# Tuning an antibody against an exoribonuclease domain

The target was an exoribonuclease phosphorolytic domain-containing protein from Hyalella azteca, possibly just one domain of it. Its site combined a helix, a strand and nearby loops, mixing glutamates with hydrophobic side chains.

Target: MEEGNTSVVASVTGPTSGRVSARHHNKCNLEVQFCPCNGQPTIEERDVECIIGECIEEILASHLHPRATILLNIQELQSEHEHQLLTASLNGAVMALMDAGVQMQGLLAAVTCCYTHAGVVIVEPTALELQESKSSLVFVLESDTANVVACYQQGRLSVAEYTAVLNRAIEAAKEVFQFYRSEMLKRYSSHGCIDGQNEADYDYDPL

Starting antibody Fv: VH: QVQLQQPGAELVKPGASVKLSCKASGYTDTRLVIHWVKQRPGHGLEWIGEIRFRYGTTNYNEKIQKKATLTADKSSSTAFMQLSSLTSEDSAVYYCARSENYQPMDVWGAGTTVTVSS VL: DILLTQSPAILSVSPGERVSFSCRASQSIGRFLHWYQQRTNGSPRLLIKYSKQLVSGIPSRFSGSGSGTDFTLSINSVESEDIANYYCQQMFSGPKTFGSGTKLEIK

Predicted starting complex, target first:
């Protein structure tokens, strides 16, 4: 997934037979690993892992795969802004889960927005637009319901300003969900008619 | 200084198809969206649809008869609109216009005049 | 789909007069309304974005106002070069619909 000049690669391994924990013996275990482009994860990169894990837990059909482990790896290729990185990482993770055939209760789309000092809402802003903004936000939206699963905000907004940004984010998320569907249709068409054989490896074409 | 290049005119027969091009020149980025707008002689502007280069996704005006199919070639920054099953009511000027994501249409092509002869 | 109603269809004014163009949306669209000018045989050009932000290069005699459902484009001193059709457009949701347009004529 790419967001401005930010790009990541996501891959999924599993579900496989995994360890049963007492807290989750009726559920699938999700493990998320975020790999920065320039070394070992810092505290900020571990926050990305936690955020992705919490959001994905909301949509996994974990009860259908009890005692299984799903391993989600996210490799940063380049990054200009932390909100762009979070958006690319979450959307890449969702795409990787779909490509791997993981059963999910729904889909998530992350959308980066900002609110300018001039009172304008910008959707999918550049890093410069984010830097110059009054507030920058990442919304994580659920398909079907448009419920806000999470919001990560820098800067201050009134309730009215926040609502204006959210309304634009909801509309933008529809485009992301349409993109997911389009990519899945292309993959079915390009793989031909070999039933029961799906490749779990998924690489984004970095465009 | 983005510019949109469109051919000036197309003459087609009723029932035929035509494929219109819109080439974006100058600096463009992944946020490029190309919109298509129809204007019959003496009439206003009618939004046909859009193609979003980042995702390759399309959206169409569902209240008008579907005659248009939108495609794009990212490598050449060129958008295409194919109009099919043409009738005299399809004789119009067809503009392309660009926006960046959800911004307004700030650059317009000169338009292609399509004439359906009968 | 969001309908935009422009009124009147034709405005006839003398040079130097103030003129206002009305656009009404069928539902609230916040400030996501834009104004375009189209001279005879020309392509549309963006004048006002987000209801009231003047686009760079557009004369300061043009202004816009409104929010929600009712929007106004104004020219405070009409010049002969302003003879054109004026269209509003919403980009809030759904099809990016245009209003029917208002033609400005000089007496």
């Amino acid at each position: 997934m790419e967001e401005g000049n930010t790009s990541v690669v996501a891959s999924v391994t599993g579900p496989t037979s995994g360890r049963v924990s007492a807290r989750h013996h009726n559920k699938c275990n999700l493990e998320v690993q975020f790999c920065p482009c320039n070394g070992q994860p810092t505290i900020e990169e571990r926050d990305v892992e936690c955020i992705i894990g919490e959001c994905i837990e909301e949509i996994l059909a974990s009860h259908l795969h009890p005692r299984a482990t799903i391993l989600l790896n996210i490799q940063e290729l380049q990054s200009e802004h932390e909100h762009q990185l979070l958006t690319a990482s979450l959307n890449g993770a969702v795409m990787a889960l779909m490509d791997a055939g993981v059963q999910m209760q729904g889909l998530l789309a992350a959308v980066t927005c900002c609110y300018t000092h001039a009172g304008v809402v910008i959707v999918e802003p550049t890093a410069l637009e984010l830097q110059e903004s009054k507030s920058s936000l990442v919304f994580v939206l659920e398909s079907d319901t448009a419920n806000v699963v999470a919001c990560y905000q820098q800067g201050r907004l009134s309730v009215a300003e926040y609502t204006a940004v959210l309304n634009r984010a909801i509309e933008a998320a529809k485009e992301v969900f349409q993109f997911y569907r389009s990519e899945m249709l292309k993959r079915y068409s390009s793989h031909g008619c070999i039933d029961g054989q799906n490749e779990a490896d998924y690489d984004y074409d970095p465009l | 200084q983005v510019q949109l290049q469109q051919p000036g005119a197309e003459l087609v027969k009723p029932g035929a198809s035509v494929k219109l091009s819109c080439k974006a020149s100058g600096y463009t980025d992944t946020r490029l969206v190309i919109h298509w707008v129809k204007q019959r002689p003496g009439h206003g502007l009618e939004w046909i649809g859009e193609i979003r280069f980042r995702y390759g996704t399309t959206n169409y005006n569902e209240k008008i008869q579907k005659k248009a199919t939108l495609t794009a070639d990212k490598s050449s920054s060129t958008a295409f609109m194919q109009l099919s099953s043409l009738t005299s009511e399809d004789s119009a000027v067809y503009y392309c216009a660009r926006s960046e994501n959800y911004q307004p249409m700030d650059v317009w092509g000169a338009g292609t005049t399509v004439t359906v002869s009968s | 789909d969001i309908l935009l109603t422009q009124s009147p269809a034709i405005l006839s004014v003398s040079p130097g007069e103030r003129v206002s163009f009305s656009c009404r949306a069928s539902q609230s669209i916040g400030r996501f309304l834009h104004w375009y000018q189209q001279r005879t045989n020309g392509s549309p050009r963006l004048l006002i974005k987000y209801s009231k932000q003047l686009v760079s290069g557009i004369p300061s005699r043009f202004s816009g106002s409104g929010s929600g459902t009712d929007f106004t484009l104004s020219i405070n001193s009409v010049e002969s070069e302003d003879i054109a059709n004026y269209y509003c457009q919403q980009m809030f949701s759904g099809p990016k619909t245009f209003g029917s347009g208002t033609k400005l004529e000089i007496k």

Residues marked HC (heavy chain) or LC (light chain) belong to the antibody, and all others to the target. Numbering is sequential along each chain. All structures, and all gains, losses and neutral effects, were computed rather than measured.

Initially, HC Arg52 and HC Arg54 formed salt bridges with Glu175 and Glu124, respectively, while the LC touched Val120 and Arg168. Each mutant was built on and compared with the baseline, the best design so far.

## 1. HC Y55M + LC Y50V

Predicted affinity decreased sharply. HC Tyr55 in CDR-H2 had hydrogen-bonded to Glu124 and rested against Phe179, while LC Tyr50 in CDR-L2 had covered Val120. The mutant could not be placed reliably. Losing both aromatic rings may have removed too much packing surface, but their effects could not be separated.

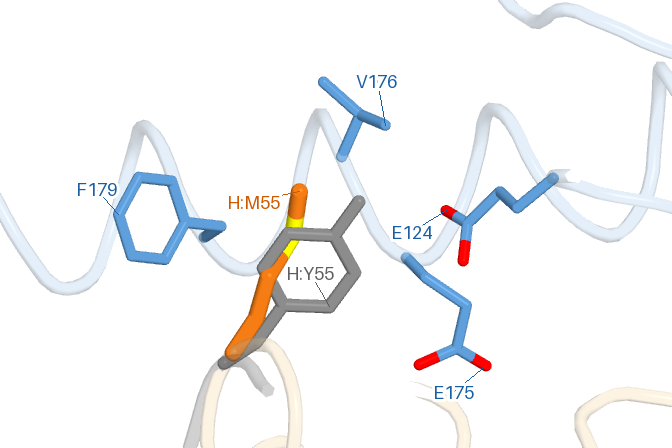
HC Y55M near Glu124, Glu175 and Phe179, with the old side chain gray, the new one orange and target residues blue. Here and below, any dashes link polar atoms that lie close in one sampled model; the discussion ignores those that don't recur across predictions.

## 2. LC G94Q + K96Y

This pair was predicted to be beneficial and became the baseline. Neither CDR-L3 position touched the target consistently, before or after. Elsewhere, packing appeared at Glu124, Glu175 and Arg168, while hydrogen bonds from CDR-H2 to Glu124 and Gln178 disappeared. The benefit was presumably indirect, perhaps through loop shape.

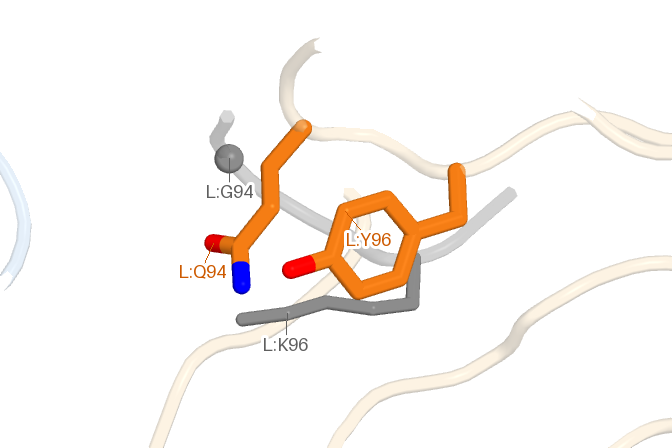
LC G94Q + K96Y, with no target residue close enough to draw.

## 3. HC R31N + LC R31W

These mutations were predicted to be strongly deleterious. HC Arg31 in CDR-H1 had lain against Glu124 and paired with Glu129, while LC Arg31 in CDR-L1 only grazed Gly119. No dependable complex emerged. Lost charge pairing or the bulk of tryptophan could have been responsible.

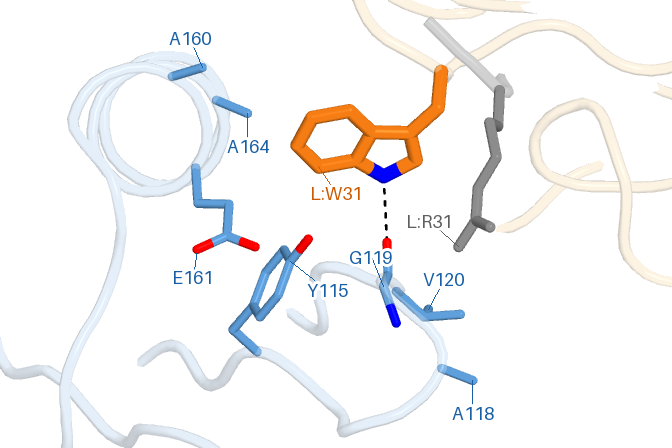
LC R31W beside Ala118, Gly119 and Val120.

## 4. HC L32Y + LC F32Q

Predicted affinity fell steeply. LC Phe32 had packed against Arg168, whereas LC Gln32 hydrogen-bonded to the Val121 backbone. HC position 32 made no lasting contact in either form, but HC Tyr102 lost its packing with Glu171. The larger HC side chain may have disturbed the loops, although neither mutation was isolated.

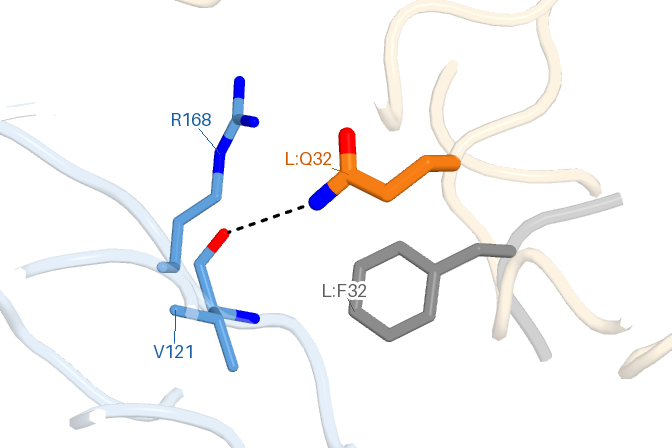
LC F32Q with Val121 and Arg168.

## 5. HC R54Y + T57A + LC R31P

A large decrease in affinity was predicted, and the binding geometry became uncertain. HC Arg54 had formed salt bridges with Glu3 and Glu124, and HC Thr57 had hydrogen-bonded to Glu175. Tyrosine lacks the charge and alanine the hydroxyl for those roles. Proline might also have distorted CDR-L1 near Gly119.

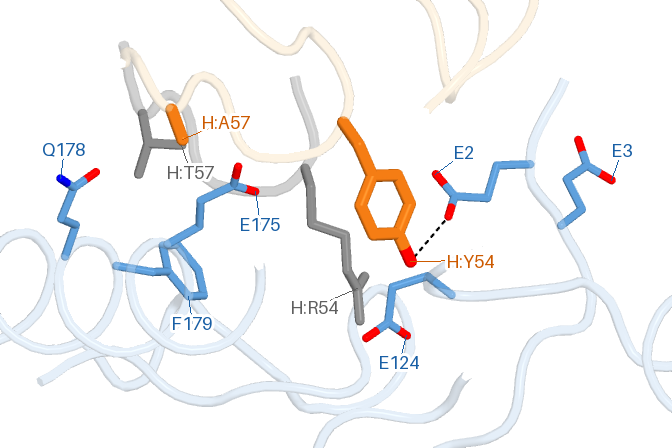
HC R54Y + T57A among Glu3, Glu124, Glu175 and Phe179.

## 6. HC Y55H + T57N + Y102L

This mutant, too, was predicted to be highly deleterious. HC Tyr102 in CDR-H3 had spanned strand and helix, touching Val123, Arg168, Glu171 and Ala172. HC Tyr55 had leaned on Glu175 and Phe179, with HC Thr57 bonded to Glu175. No trustworthy arrangement remained; leucine plausibly covered less of that broad surface, though any mutation could have contributed.

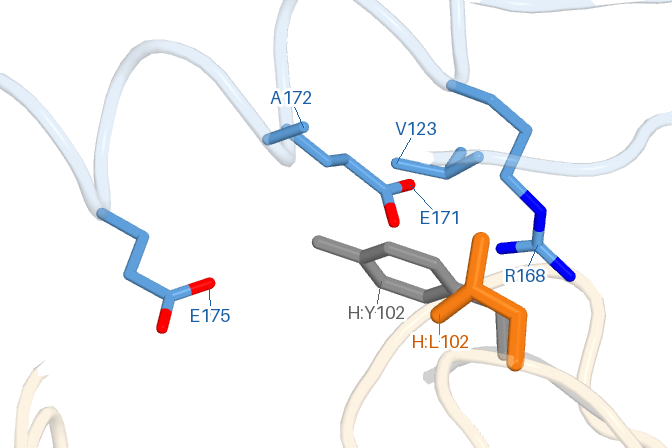
HC Y102L near Val123, Arg168, Glu171 and Ala172, with the mutant laid onto the earlier design's pose.

## 7. HC N101S + LC R31K + F32T

Predicted affinity increased, and all three mutations were carried forward. HC Ser101 hydrogen-bonded to Glu124, where asparagine had bonded to the Val123 backbone. LC Lys31 went beyond arginine's glancing contact, bonding to the Ala118 backbone and lying along Gly119 and Val120. LC Thr32 replaced aromatic packing on Arg168 with a hydrogen bond. Together, these polar contacts apparently outweighed the lost salt bridge between HC Arg31 and Glu129.

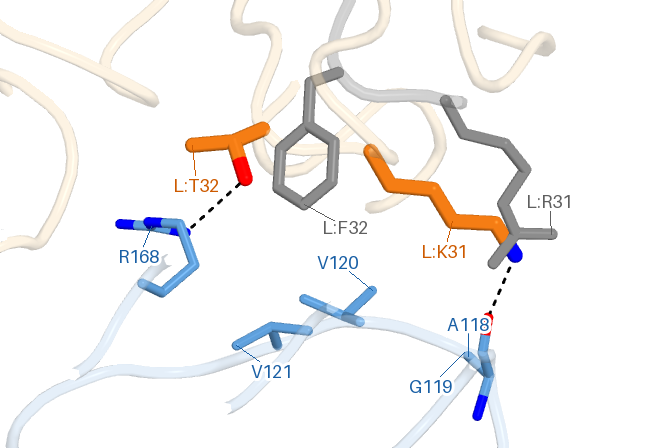
LC R31K + F32T beside Ala118, Gly119, Val120 and Arg168.

## 8. HC R31Q + R54N

The predicted effect was neutral, so the baseline stayed. HC Arg31 had bonded to the Glu124 backbone; glutamine instead bonded to the Leu207 backbone and packed against that residue. HC position 54 had no persistent partner either way. Neither positive charge seemed essential in this background.

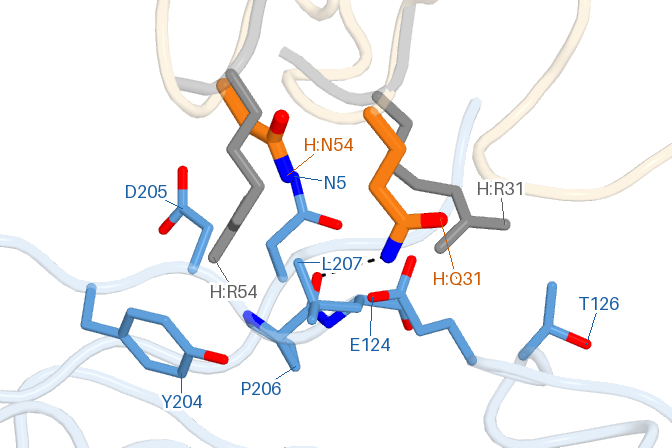
HC R31Q + R54N near Glu124, Thr126 and Leu207.

## 9. HC R31E + LC M91A

Predicted affinity dropped greatly, leaving no credible model of the complex. Glutamate replaced the arginine bonded to the Glu124 backbone and may have been repelled by this acidic region. LC Met91 had only brushed Arg168, but shortening it could have undermined CDR-L3.

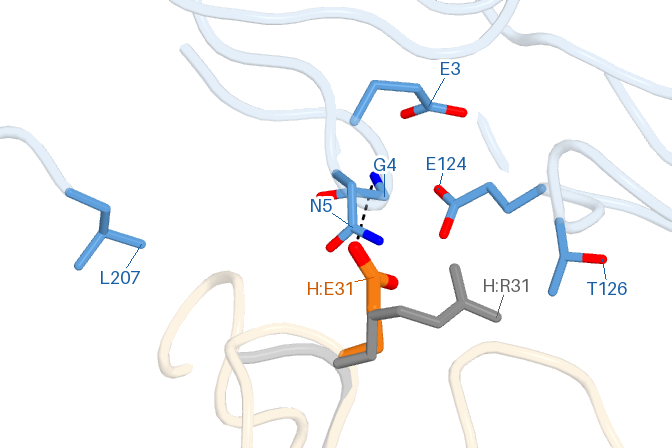
HC R31E near Glu3, Glu124 and Thr126.

## 10. HC R54V + Y55L

These mutations were predicted to be neutral and were not kept. HC Val54 just reached Glu2, where arginine had lacked a stable contact. HC Leu55 preserved tyrosine's packing with Phe179, though not with Glu175, suggesting that an aromatic ring was dispensable here.

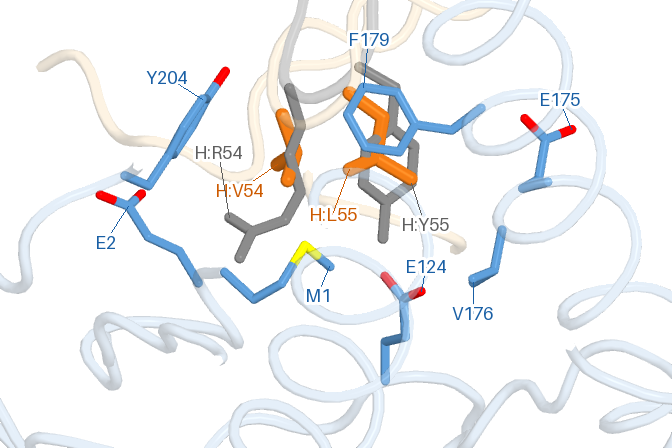
HC R54V + Y55L near Glu2, Glu175 and Phe179.

## 11. HC R52N + N59Q

This CDR-H2 pair was predicted to be severely deleterious. HC Arg52 had both packed and formed a salt bridge with Glu175; asparagine offered only a hydrogen bond. Lengthening HC Asn59 to glutamine moved its hydrogen bond from Glu175 to Gln178. A new bond from HC Tyr102 to Glu175 apparently could not compensate for leaving that carboxylate without a positive partner.

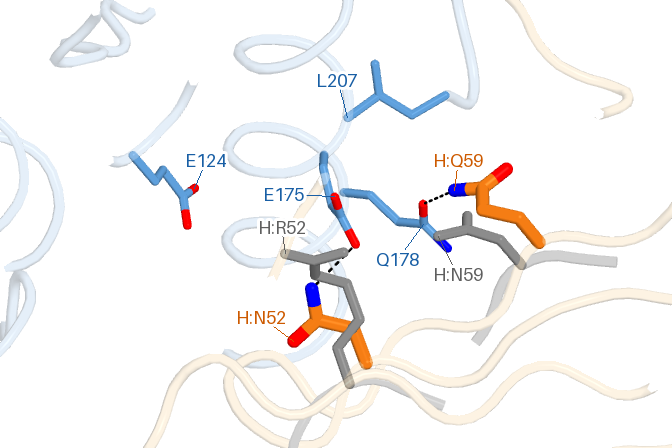
HC R52N + N59Q with Glu175 and Gln178.

## 12. HC Y55R + LC T32G

Predicted affinity was essentially unchanged, as was the baseline. HC Arg55 retained tyrosine's packing on Glu175 and Phe179 and added salt bridges to Glu124 and Glu175. However, HC Arg52 and HC Asn59 lost their polar links to Glu175, and LC Gly32 gave up the hydrogen bond to Arg168. Gains and losses may have cancelled.

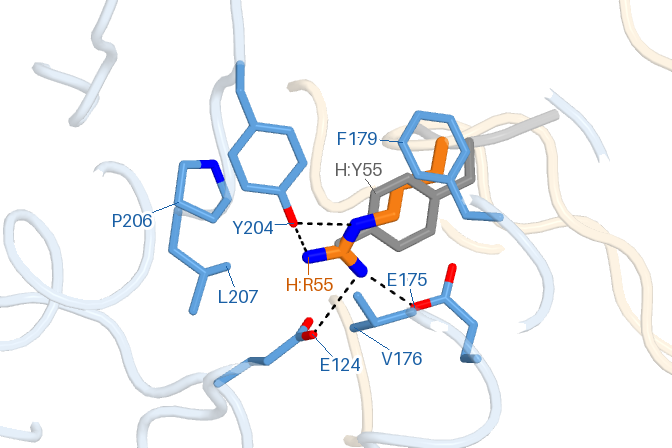
HC Y55R among Glu124, Glu175 and Phe179.

## 13. LC T32Q + S93P

Predicted affinity rose, making this mutant the baseline. The longer LC Gln32 kept threonine's hydrogen bond to Arg168 and also reached the Val121 backbone. LC Pro93 lightly touched Glu171, where serine had no regular contact, and neighboring LC Phe92 gained packing with Asn167 and Glu171. Proline may have steadied CDR-L3. Glutamine had also appeared in mutant 4, so its value probably depended on the accompanying residues.

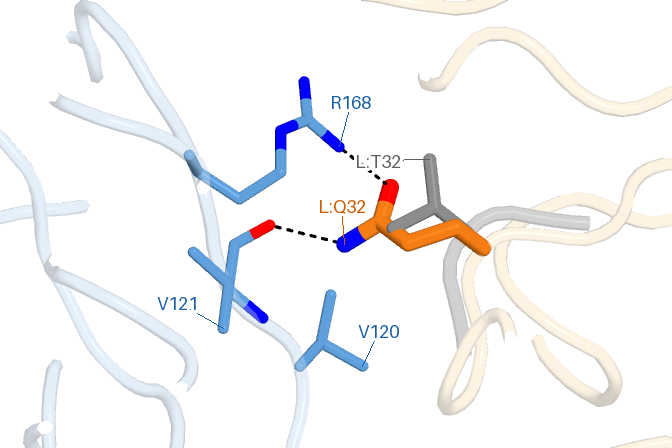
LC T32Q with Val120, Val121 and Arg168.

## 14. HC V33G + LC K52N

The combination was predicted to be deleterious. Neither position, in CDR-H1 and CDR-L2 respectively, engaged the target consistently before or after. HC Asn59 lost its bond to Glu175, but HC Tyr102 gained one, and HC Arg52 paired with Glu124. These shifts did not explain the decrease; glycine may have loosened the loop.

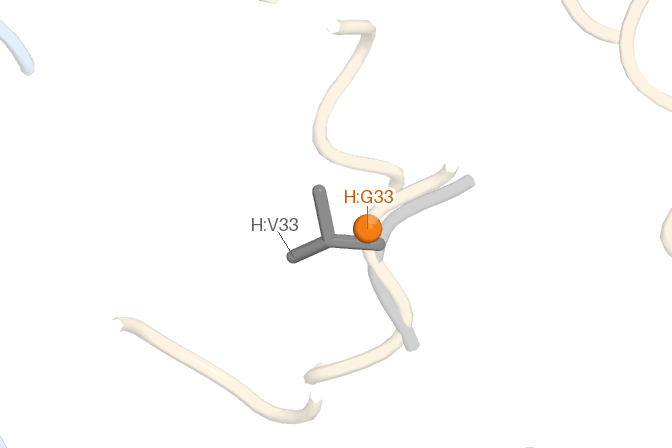
HC V33G, with no target residue near enough to show.

## 15. HC S101N + P104E + LC G30V

Predicted affinity decreased substantially. Restoring HC Asn101 traded the Glu124 hydrogen bond for one to the Val123 backbone, and HC Tyr102 also lost contact with Glu124. HC position 104 stayed out of contact, while LC Val30 newly skimmed Tyr115, Ala160 and Ala164. Replacing a proline and a glycine may have reshaped both loops.

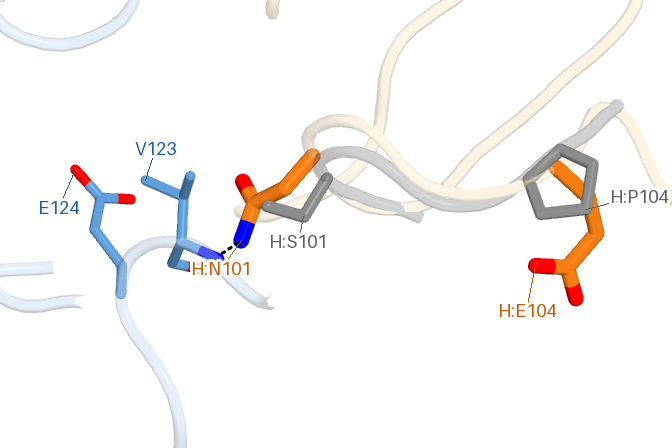
HC S101N + P104E near Val123 and Glu124, with the old binder laid onto the new pose.

## The resulting design

Mutant 13 was best overall, carrying HC N101S and LC R31K + F32Q + S93P + G94Q + K96Y. Its predicted affinity far exceeded that of the starting antibody, and its interface was modelled with confidence.

Final Fv: VH: QVQLQQPGAELVKPGASVKLSCKASGYTDTRLVIHWVKQRPGHGLEWIGEIRFRYGTTNYNEKIQKKATLTADKSSSTAFMQLSSLTSEDSAVYYCARSESYQPMDVWGAGTTVTVSS VL: DILLTQSPAILSVSPGERVSFSCRASQSIGKQLHWYQQRTNGSPRLLIKYSKQLVSGIPSRFSGSGSGTDFTLSINSVESEDIANYYCQQMFPQPYTFGSGTKLEIK

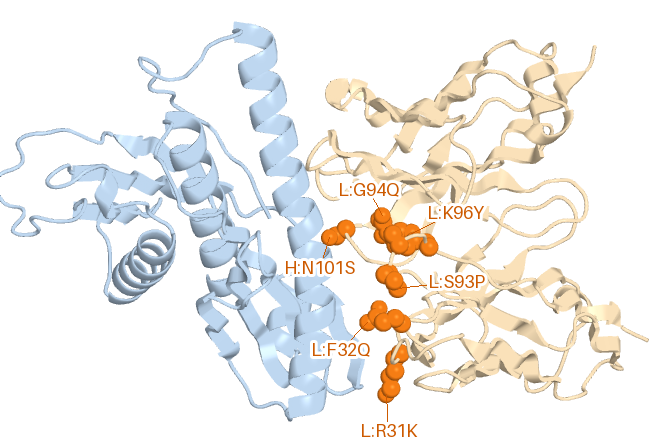
The final complex, with the target pale blue, the binder pale orange and side chains differing from the start as orange spheres.

## What this target wants

The predictions favored positive charge and hydrogen-bond donors facing the glutamates: HC Arg52, HC Thr57 and HC Asn59 around Glu175, and HC Ser101 at Glu124. HC Arg31 and HC Arg54 ended up paired with Glu3 and Glu124, respectively, but tolerated some uncharged replacements.

Along the strand, the models preferred long polar side chains that reached the backbone: LC Lys31 to Ala118, and LC Gln32 to Val121 and across to Arg168. Aromatics supplied the packing, with HC Tyr102 on Val123 and Ala172, LC Tyr50 on Val120, and LC Phe92 on the helix. At HC position 55, tyrosine, leucine or arginine could cover Phe179.

The predictions disfavored mutants that removed the positive partner of Glu175, added negative charge near Glu124, shrank HC Tyr102 or LC Tyr50, or put tryptophan or proline at LC position 31. Loop positions without direct contacts also appeared to matter. Because every mutant combined mutations, each single-residue preference remained an inference.